Interviewer: What is the target, and where does the binder sit?

Designer: The target is a bacterial aromatic ring hydroxylase, possibly just one domain of it. The binder, a nanobody, is modelled against a helix, a neighbouring strand and nearby loops.

Interviewer: The target sequence is: MHTTESVREALKQIKDPELNCDIVSLGLVYAIRIPDAKHVEVDVTFTSMGCPAGPYILSEVQRVINELDGSPDGTVNLVWEPAWTKDRIDPLVRDELMGGI

The starting nanobody, our current lead, is: EVQLVESGGGLVQPGGSLRLSCAASGFTGGIGFEAWYRQAPGKGRELVAGISSGGHTYYADSVKGRFTISRDNAKNTLYLQMNSLRPEDTAVYYCAALGRLSAYTQKFKLYWGQGTLVTVSS

Predicted complex (target, then binder):
């Protein structure tokens, strides 16, 4: 059984290789939709349009969806609106990330 | 119909080499990323190497310097050259391709081949 929360938790295993922080805590996952038990849709963005890790992240999001219970089929949507900002970083992670020296 | 067909797996001794191939067909919206994943018994699939349509490559730390991903556009074929193989490289290797659902969308789906077994054992 999938919920938006269980899918979001699973997506935390994916780290942005340049920032070494998971894509959920970075605020890169804009939406999760579960139309039915066999289908999951995820909206993802990047910190910039030239992100070289972008294709890797998209592939890994899809892999994580496919490995959920029942092996749901899914799509990953790359979205740019609204533009990502640092305010989207999880406050708990942002304090550690920004203040960790 | 989208198809990914792997070949080149087999049994090899430690220190040996293998070259995996993946023939792709049926992609109508274009391919944004192609990759090799592997799955050892009792574990999830892990990304081994990837290459974007722009030629940018990715490698897992465990294979960096030993494996090389490449693509032959004329043959529409993805390759993985595996050198200095170790017993821990034993796994089923899957070809995967991130396909755009149409030319007019930023929606993607990851397609999988059936896998090819690589066994590294003396």
């Amino acid at each position: 059984m999938h919920t938006t929360e269980s899918v979001r938790e699973a997506l935390k295993q994916i780290k942005d290789p340049e920032l070494n922080c998971d894509i959920v805590s970075l605020g890169l996952v804009y939406a999760i939709r579960i139309p039915d038990a066999k289908h999951v849709e995820v909206d993802v963005t990047f910190t910039s349009m030239g992100c070289p890790a972008g294709p890797y992240i998209l592939s890994e999001v899809q892999r994580v969806i496919n490995e959920l219970d029942g092996s749901p089929d899914g799509t990953v949507n790359l979205v740019w609106e609204p533009a990502w900002t640092k305010d989207r970083i999880d406050p708990l992670v942002r304090d550690e990330l920004m203040g960790g020296i | 119909e989208v198809q990914l067909v792997e070949s080149g797996g087999g049994l090899v001794q430690p220190g040996g080499s293998l070259r995996l191939s993946c023939a792709a067909s049926g992609f109508t919206g274009g391919i944004g990323f192609e990759a090799w994943y592997r799955q050892a018994p009792g574990k999830g699939r892990e990304l081994v190497a990837g290459i974007s349509s722009g030629g940018h490559t990715y490698y897992a730390d465990s294979v960096k310097g030993r494996f090389t991903i490449s693509r032959d556009n004329a043959k529409n074929t993805l390759y993985l050259q595996m050198n200095s193989l170790r017993p821990e490289d034993t796994a089923v290797y899957y070809c995967a391709a991130l396909g755009r659902l149409s030319a007019y969308t930023q929606k993607f789906k990851l397609y999988w081949g059936q896998g090819t077994l690589v066994t590294v054992s003396s």

How should we read the comparisons?

Designer: Every structure, and every gain, loss or lack of change, is a computed estimate rather than a measurement. Swaps are always in the nanobody, and numbering is sequential along each chain, not an antibody scheme.

Interviewer: Take K109L, in CDR3. The lysine forms a salt bridge with target D73.

Designer: That is a large predicted loss, and the mutant cannot be placed reliably on the target. Leucine has no charge to offer the aspartate, so the salt bridge probably matters.

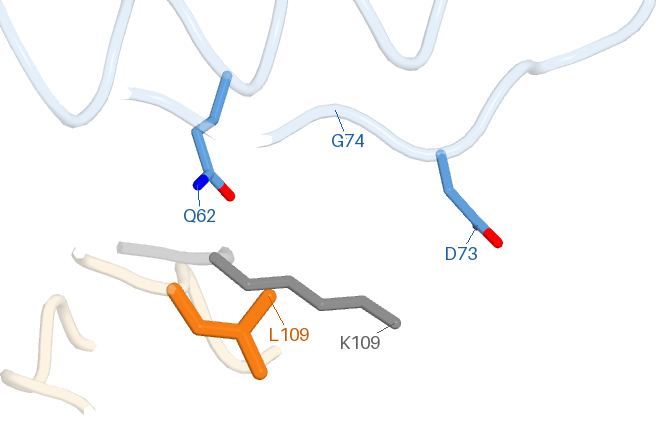
K109L near target Q62, D73 and G74, with the old side chain gray, the new one orange and target residues blue. Throughout, dashed lines are the polar contacts of just the one model drawn; a bond that most other predictions lack is treated as absent in the text.

Interviewer: What about F108L? The phenylalanine rests against target L58, and its backbone hydrogen-bonds to that of target V76.

Designer: It is predicted to diminish binding sharply, leaving no dependable binding geometry. Leucine could make the same backbone bond, which suggests the ring's size or flatness is what counts.

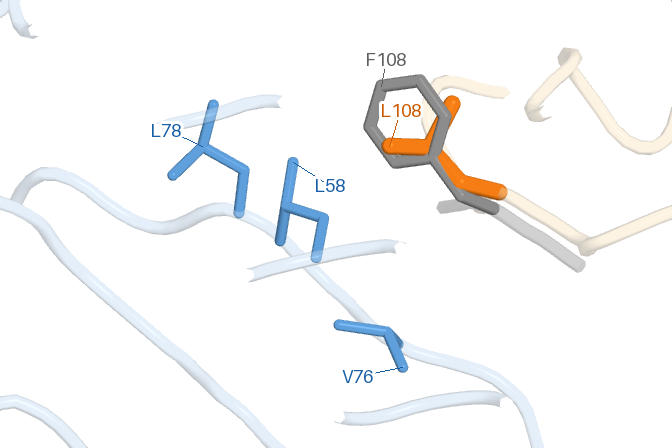
F108L beside target L58, V76 and L78.

Interviewer: K107D reverses the charge of a lysine lying against target N77.

Designer: The swap is predicted to destabilize the complex greatly, and its new contacts are uncertain. Aspartate may be too short to cover the asparagine, or unwelcome near acidic target E41.

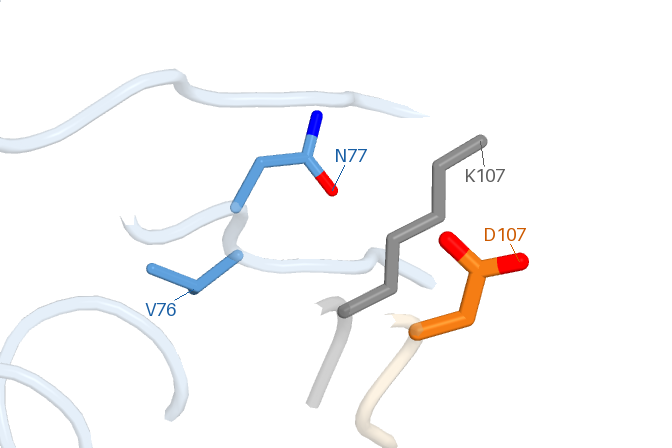
K107D overlaid on the earlier design's pose, with target V76 and N77.

Interviewer: In CDR2, Y58K replaces a tyrosine touching target P17, A53 and Y56.

Designer: It gives a predicted loss. Of those partners the lysine keeps only Y56, although the backbones of binder R45 and F108 gain hydrogen bonds to target R63 and Q62, respectively. A thin, charged chain probably covers this largely nonpolar patch less well than a ring.

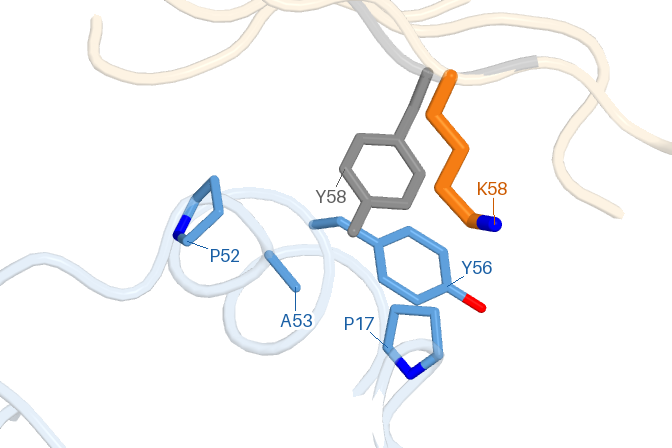
Y58K with target P17, P52, A53 and Y56.

Interviewer: And L110Y? That CDR3 leucine sits against S59, Q62 and R63 on the target's helix.

Designer: The predicted loss is large, with no trustworthy placement of the nanobody. A long, rigid tyrosine may not fit the space leucine occupies.

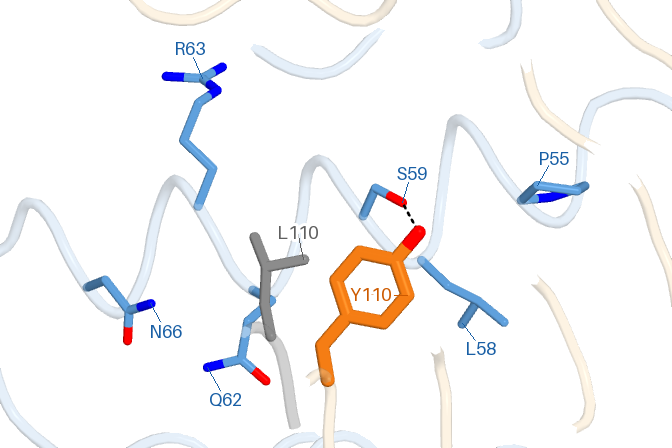
L110Y among target residues including S59, Q62 and R63.

Interviewer: Q106I changes a CDR3 glutamine that touches target L78 and pairs with it backbone to backbone.

Designer: This is predicted to diminish binding severely, and the arrangement of the complex becomes uncertain. Isoleucine branches at its beta carbon, right beside the backbone, and might crowd that pairing.

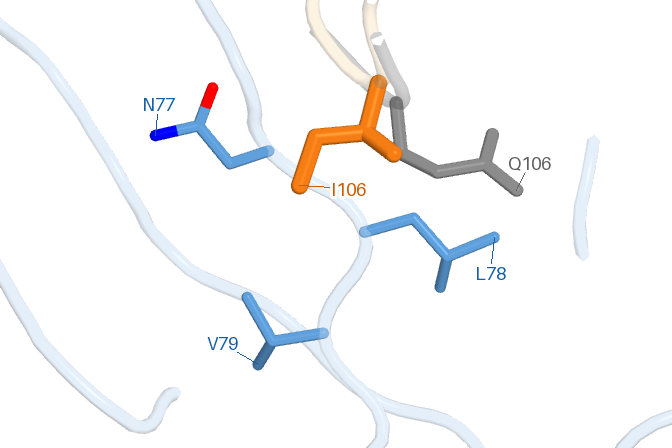
Q106I beside target N77, L78 and V79.

Interviewer: How does F33H+H56V fare? Binder F33, in CDR1, meets target P55, Y56 and S59, while binder H56, in CDR2, meets target P52.

Designer: The pair brings a large predicted loss and no credible docking. A smaller, more polar ring may cover the helix poorly, but neither swap can be blamed separately.

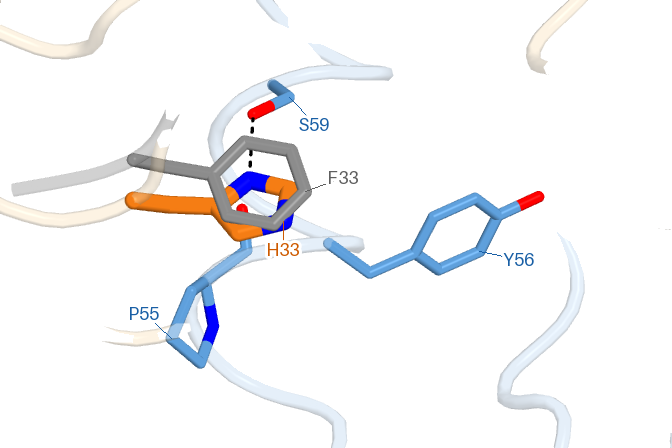
F33H facing target P55, Y56 and S59.

Interviewer: F33Y just adds a hydroxyl to the ring touching those same helix residues.

Designer: It is predicted to destabilize the complex strongly. The tyrosine keeps the same partners, binder S52 loses touch with target P55, and the backbone of binder R45 gains a hydrogen bond to target R63. These shifts hardly explain so large an effect, though burying an unpaired hydroxyl could be costly.

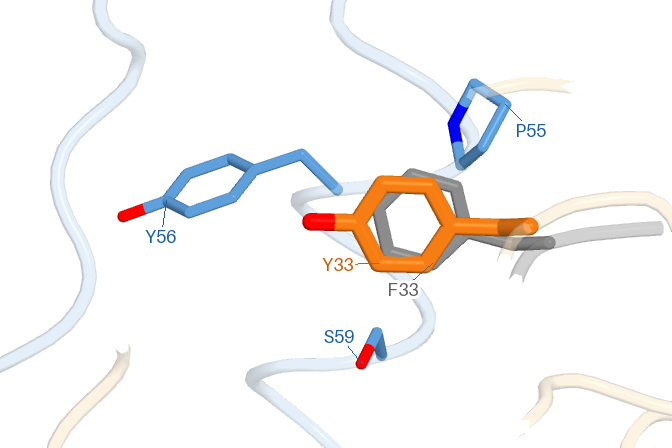
F33Y facing target P55, Y56 and S59.

Interviewer: F33P+H56Y again replaces both the ring on the target's helix and the histidine at target P52.

Designer: A large predicted loss follows, and the contacts cannot be read with confidence. Proline removes the aromatic surface and constrains the backbone, a plausible cause, but the tyrosine's own effect is unknown.

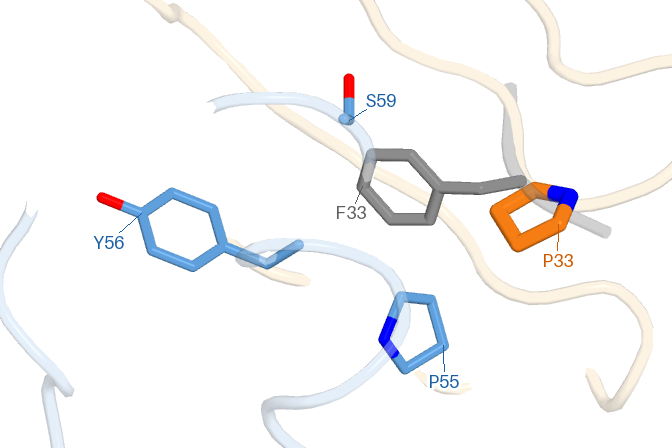
F33P overlaid on the earlier design's pose, with target P55, Y56 and S59.

Interviewer: What of L98F, where a CDR3 leucine touches target L58?

Designer: That is predicted to diminish binding greatly, with no settled position for the mutant. Both side chains are hydrophobic, so bulk or shape is the likelier problem.

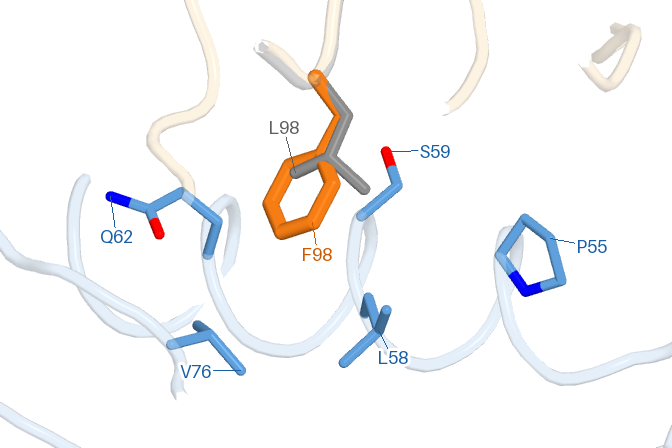
L98F overlaid on the earlier design's pose, with target residues including P55, L58 and V76.

Interviewer: S52T adds a methyl group to a CDR2 serine that contacts target P55.

Designer: The predicted effect is neutral, so the starting design remains the current lead. Threonine still meets target P55, while binder Y58 loses contact with target A53. There seems to be room for the methyl, but no net benefit.

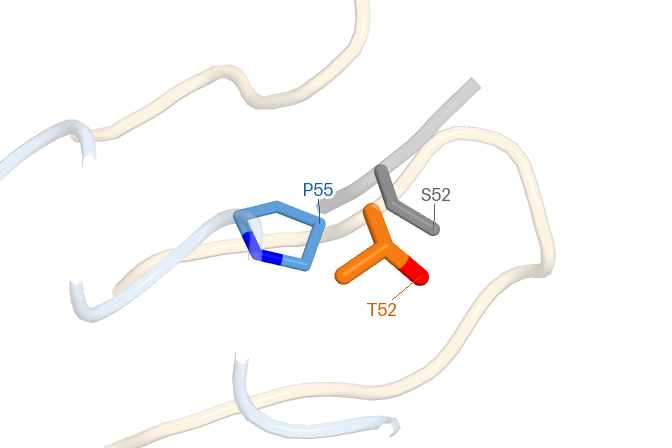
S52T next to target P55.

Interviewer: L98Y+F108W enlarges two residues touching target L58, the second also backbone-paired with target V76.

Designer: Together they are predicted to destabilize the complex severely, and no reliable arrangement emerges. Two bigger rings may overcrowd one spot. Since L98F alone is already a large predicted loss, this says little about the tryptophan.

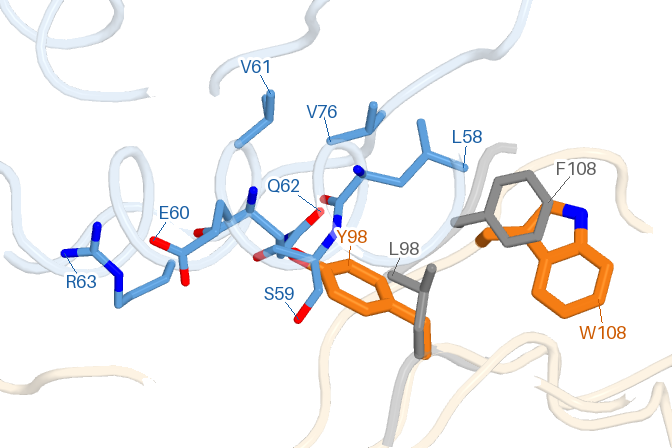
L98Y+F108W overlaid on the earlier design's pose, with target residues including L58, Q62 and V76.

Interviewer: H56W puts a larger ring in place of the histidine touching target P52.

Designer: This is a predicted gain, and the mutant becomes the current lead. Tryptophan keeps target P52 and also reaches target P17, A53 and Y56, while binder Y58 gives up target A53. The broad indole probably covers more of the nonpolar patch where the target's loops meet its helix.

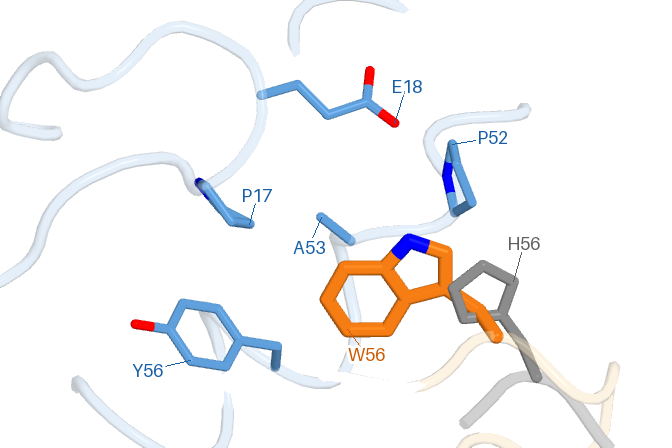
H56W with target P17, E18, P52, A53 and Y56.

Interviewer: With H56W in place, what does K109L do? It again removes the salt bridge to target D73.

Designer: Once more the predicted loss is large, and the nanobody's placement is doubtful. The extra contact in CDR2 apparently cannot make up for that charge pair.

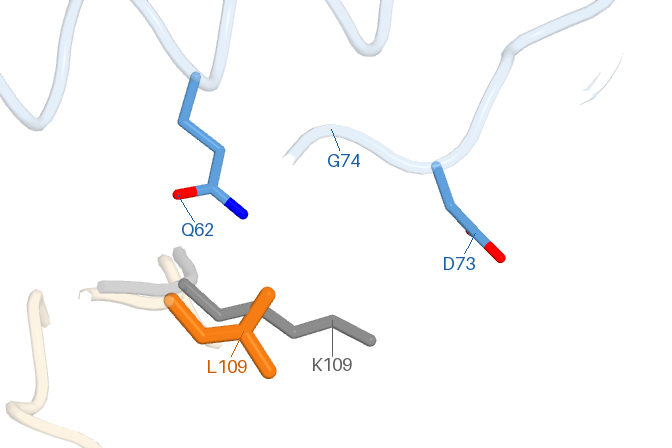
K109L near target Q62, D73 and G74.

Interviewer: Consider Y58F+Q106V. The tyrosine now touches target Y56, and the glutamine pairs with target L78.

Designer: The combination is predicted to diminish binding. Both new residues keep those contacts, and binder K107 gains a hydrogen bond to target N77, so the contacts don't explain it. Valine is beta-branched like isoleucine, but the missing tyrosine hydroxyl could also be responsible.

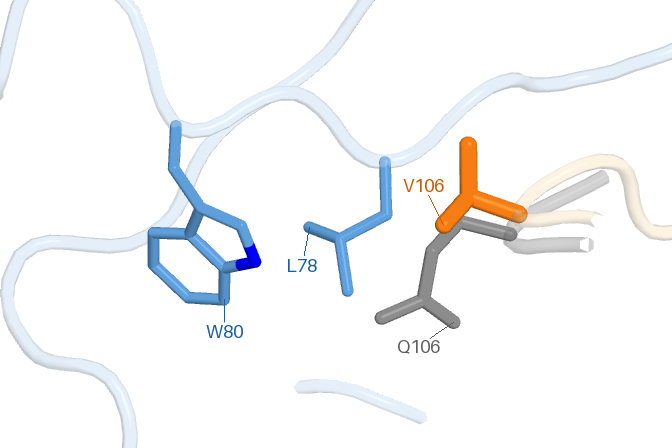
Q106V beside target L78 and W80.

Interviewer: And Q106M, at that same contact with target L78?

Designer: Predicted binding is essentially unchanged, and the current lead keeps its glutamine. Methionine preserves both the contact and the backbone hydrogen bond, suggesting that the side-chain amide is dispensable.

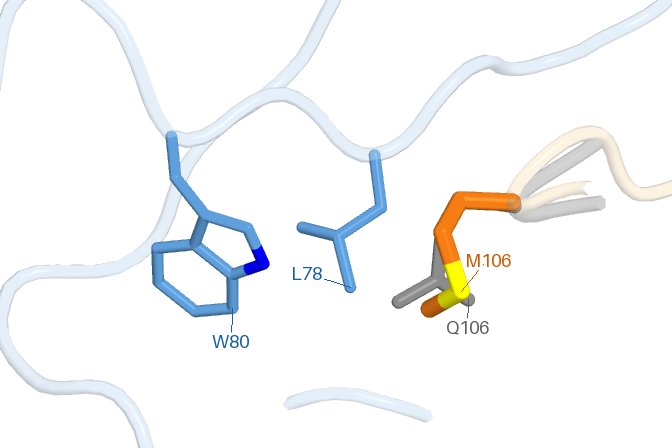
Q106M beside target L78 and W80.

Interviewer: Y58Q+F108T removes two aromatic residues, one at target Y56 and the other at target L58 and V76.

Designer: The result is a large predicted loss. Glutamine still touches target Y56. Threonine keeps the backbone pairing and adds hydrogen bonds to target Q62 and the backbone of target V76, but loses target L58. Elsewhere, binder K107 picks up target T75 and binder L47 leaves target E60. The new polar bonds seemingly cannot replace the aromatic surface, though each swap's share is unknown.

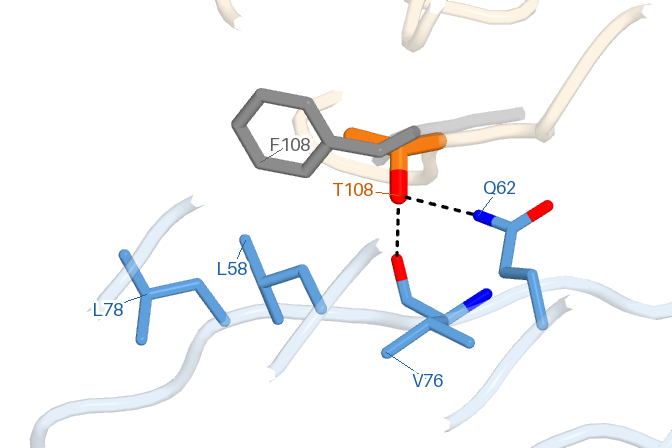
F108T with target L58, Q62, V76 and L78.

Interviewer: What about Q106L+F108Y? The old residues pair with the backbones of target L78 and V76, and lean on target L78 and L58.

Designer: No appreciable change is predicted, so neither swap is kept. All those contacts persist. Tyrosine retains a six-membered ring, and leucine branches farther from the backbone than isoleucine or valine, which may be why the pair is tolerated.

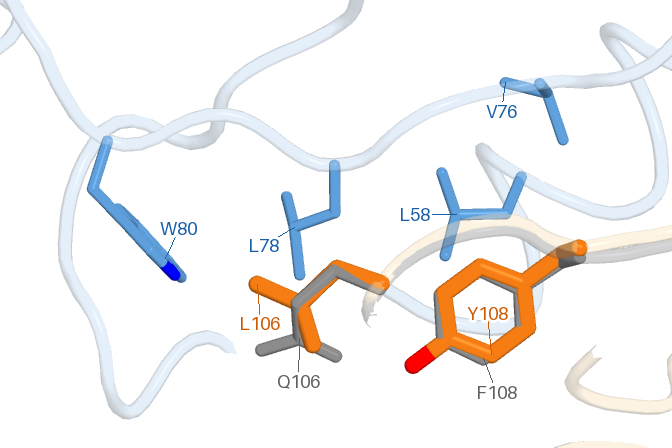
Q106L+F108Y with target L58, V76, L78 and W80.

Interviewer: How about G32D+K107R? The CDR1 glycine only grazes target P55, and the lysine lies against target N77.

Designer: The pair is predicted to boost binding and becomes the current lead. Aspartate still just brushes target P55, while arginine hydrogen-bonds to target N77. Its guanidinium group suits an asparagine partner and may explain the gain, but neither swap appears alone, so the credit stays with the pair.

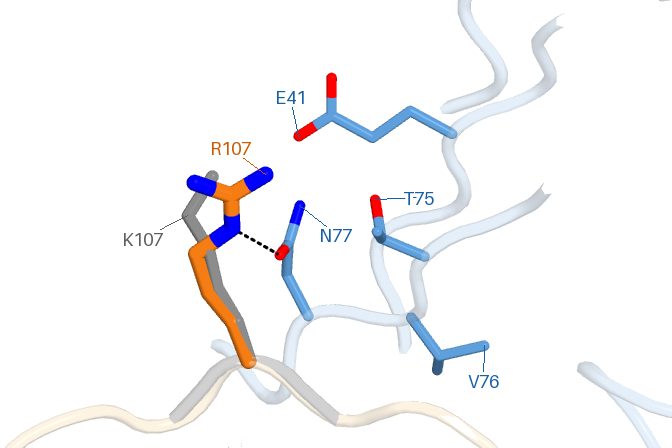
K107R with target E41, T75, V76 and N77.

Interviewer: Which design comes out best overall?

Designer: The one carrying G32D+H56W+K107R. It is a large predicted gain over the start, with moderate confidence in the modelled interface. Its sequence is: EVQLVESGGGLVQPGGSLRLSCAASGFTGGIDFEAWYRQAPGKGRELVAGISSGGWTYYADSVKGRFTISRDNAKNTLYLQMNSLRPEDTAVYYCAALGRLSAYTQRFKLYWGQGTLVTVSS

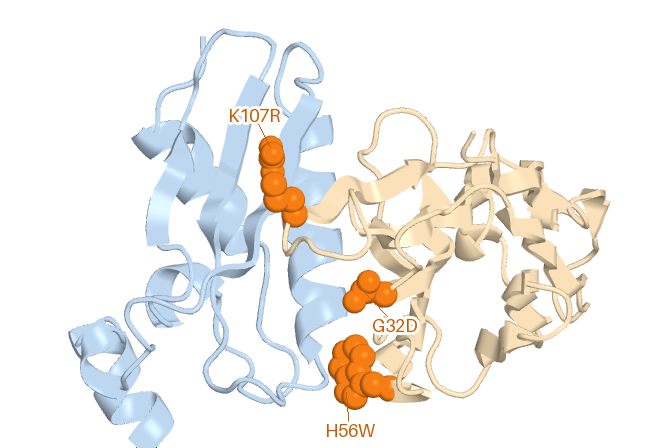
The whole final complex, with the target pale blue, the binder pale orange and the side chains of G32D+H56W+K107R as orange spheres.

Interviewer: So what does this target want from a binder?

Designer: Along the target's helix, the predictions favor closely fitted hydrophobic side chains: binder F33, L98 and L110. Enlarging any of them, even by a hydroxyl at 33, is a large predicted loss. Binder framework residues Y37, R45, L47 and W112 also meet that helix, though no mutant tests them.

Along the target's strand, they favor backbone pairing through binder positions 106 and 108, with a phenylalanine-like ring at 108 and glutamine, methionine or possibly leucine at 106. They also favor binder K109 opposite target D73, and a long, positive side chain at 107, where arginine does best in company with binder D32. Over target P17, P52, A53 and Y56, they favor broad aromatic cover from binder W56 and Y58.

The changes to avoid in the binder, on these predictions, are beta-branching at 106, a negative charge at 107, losing the charge at 109, and giving up the rings at 33, 58 or 108.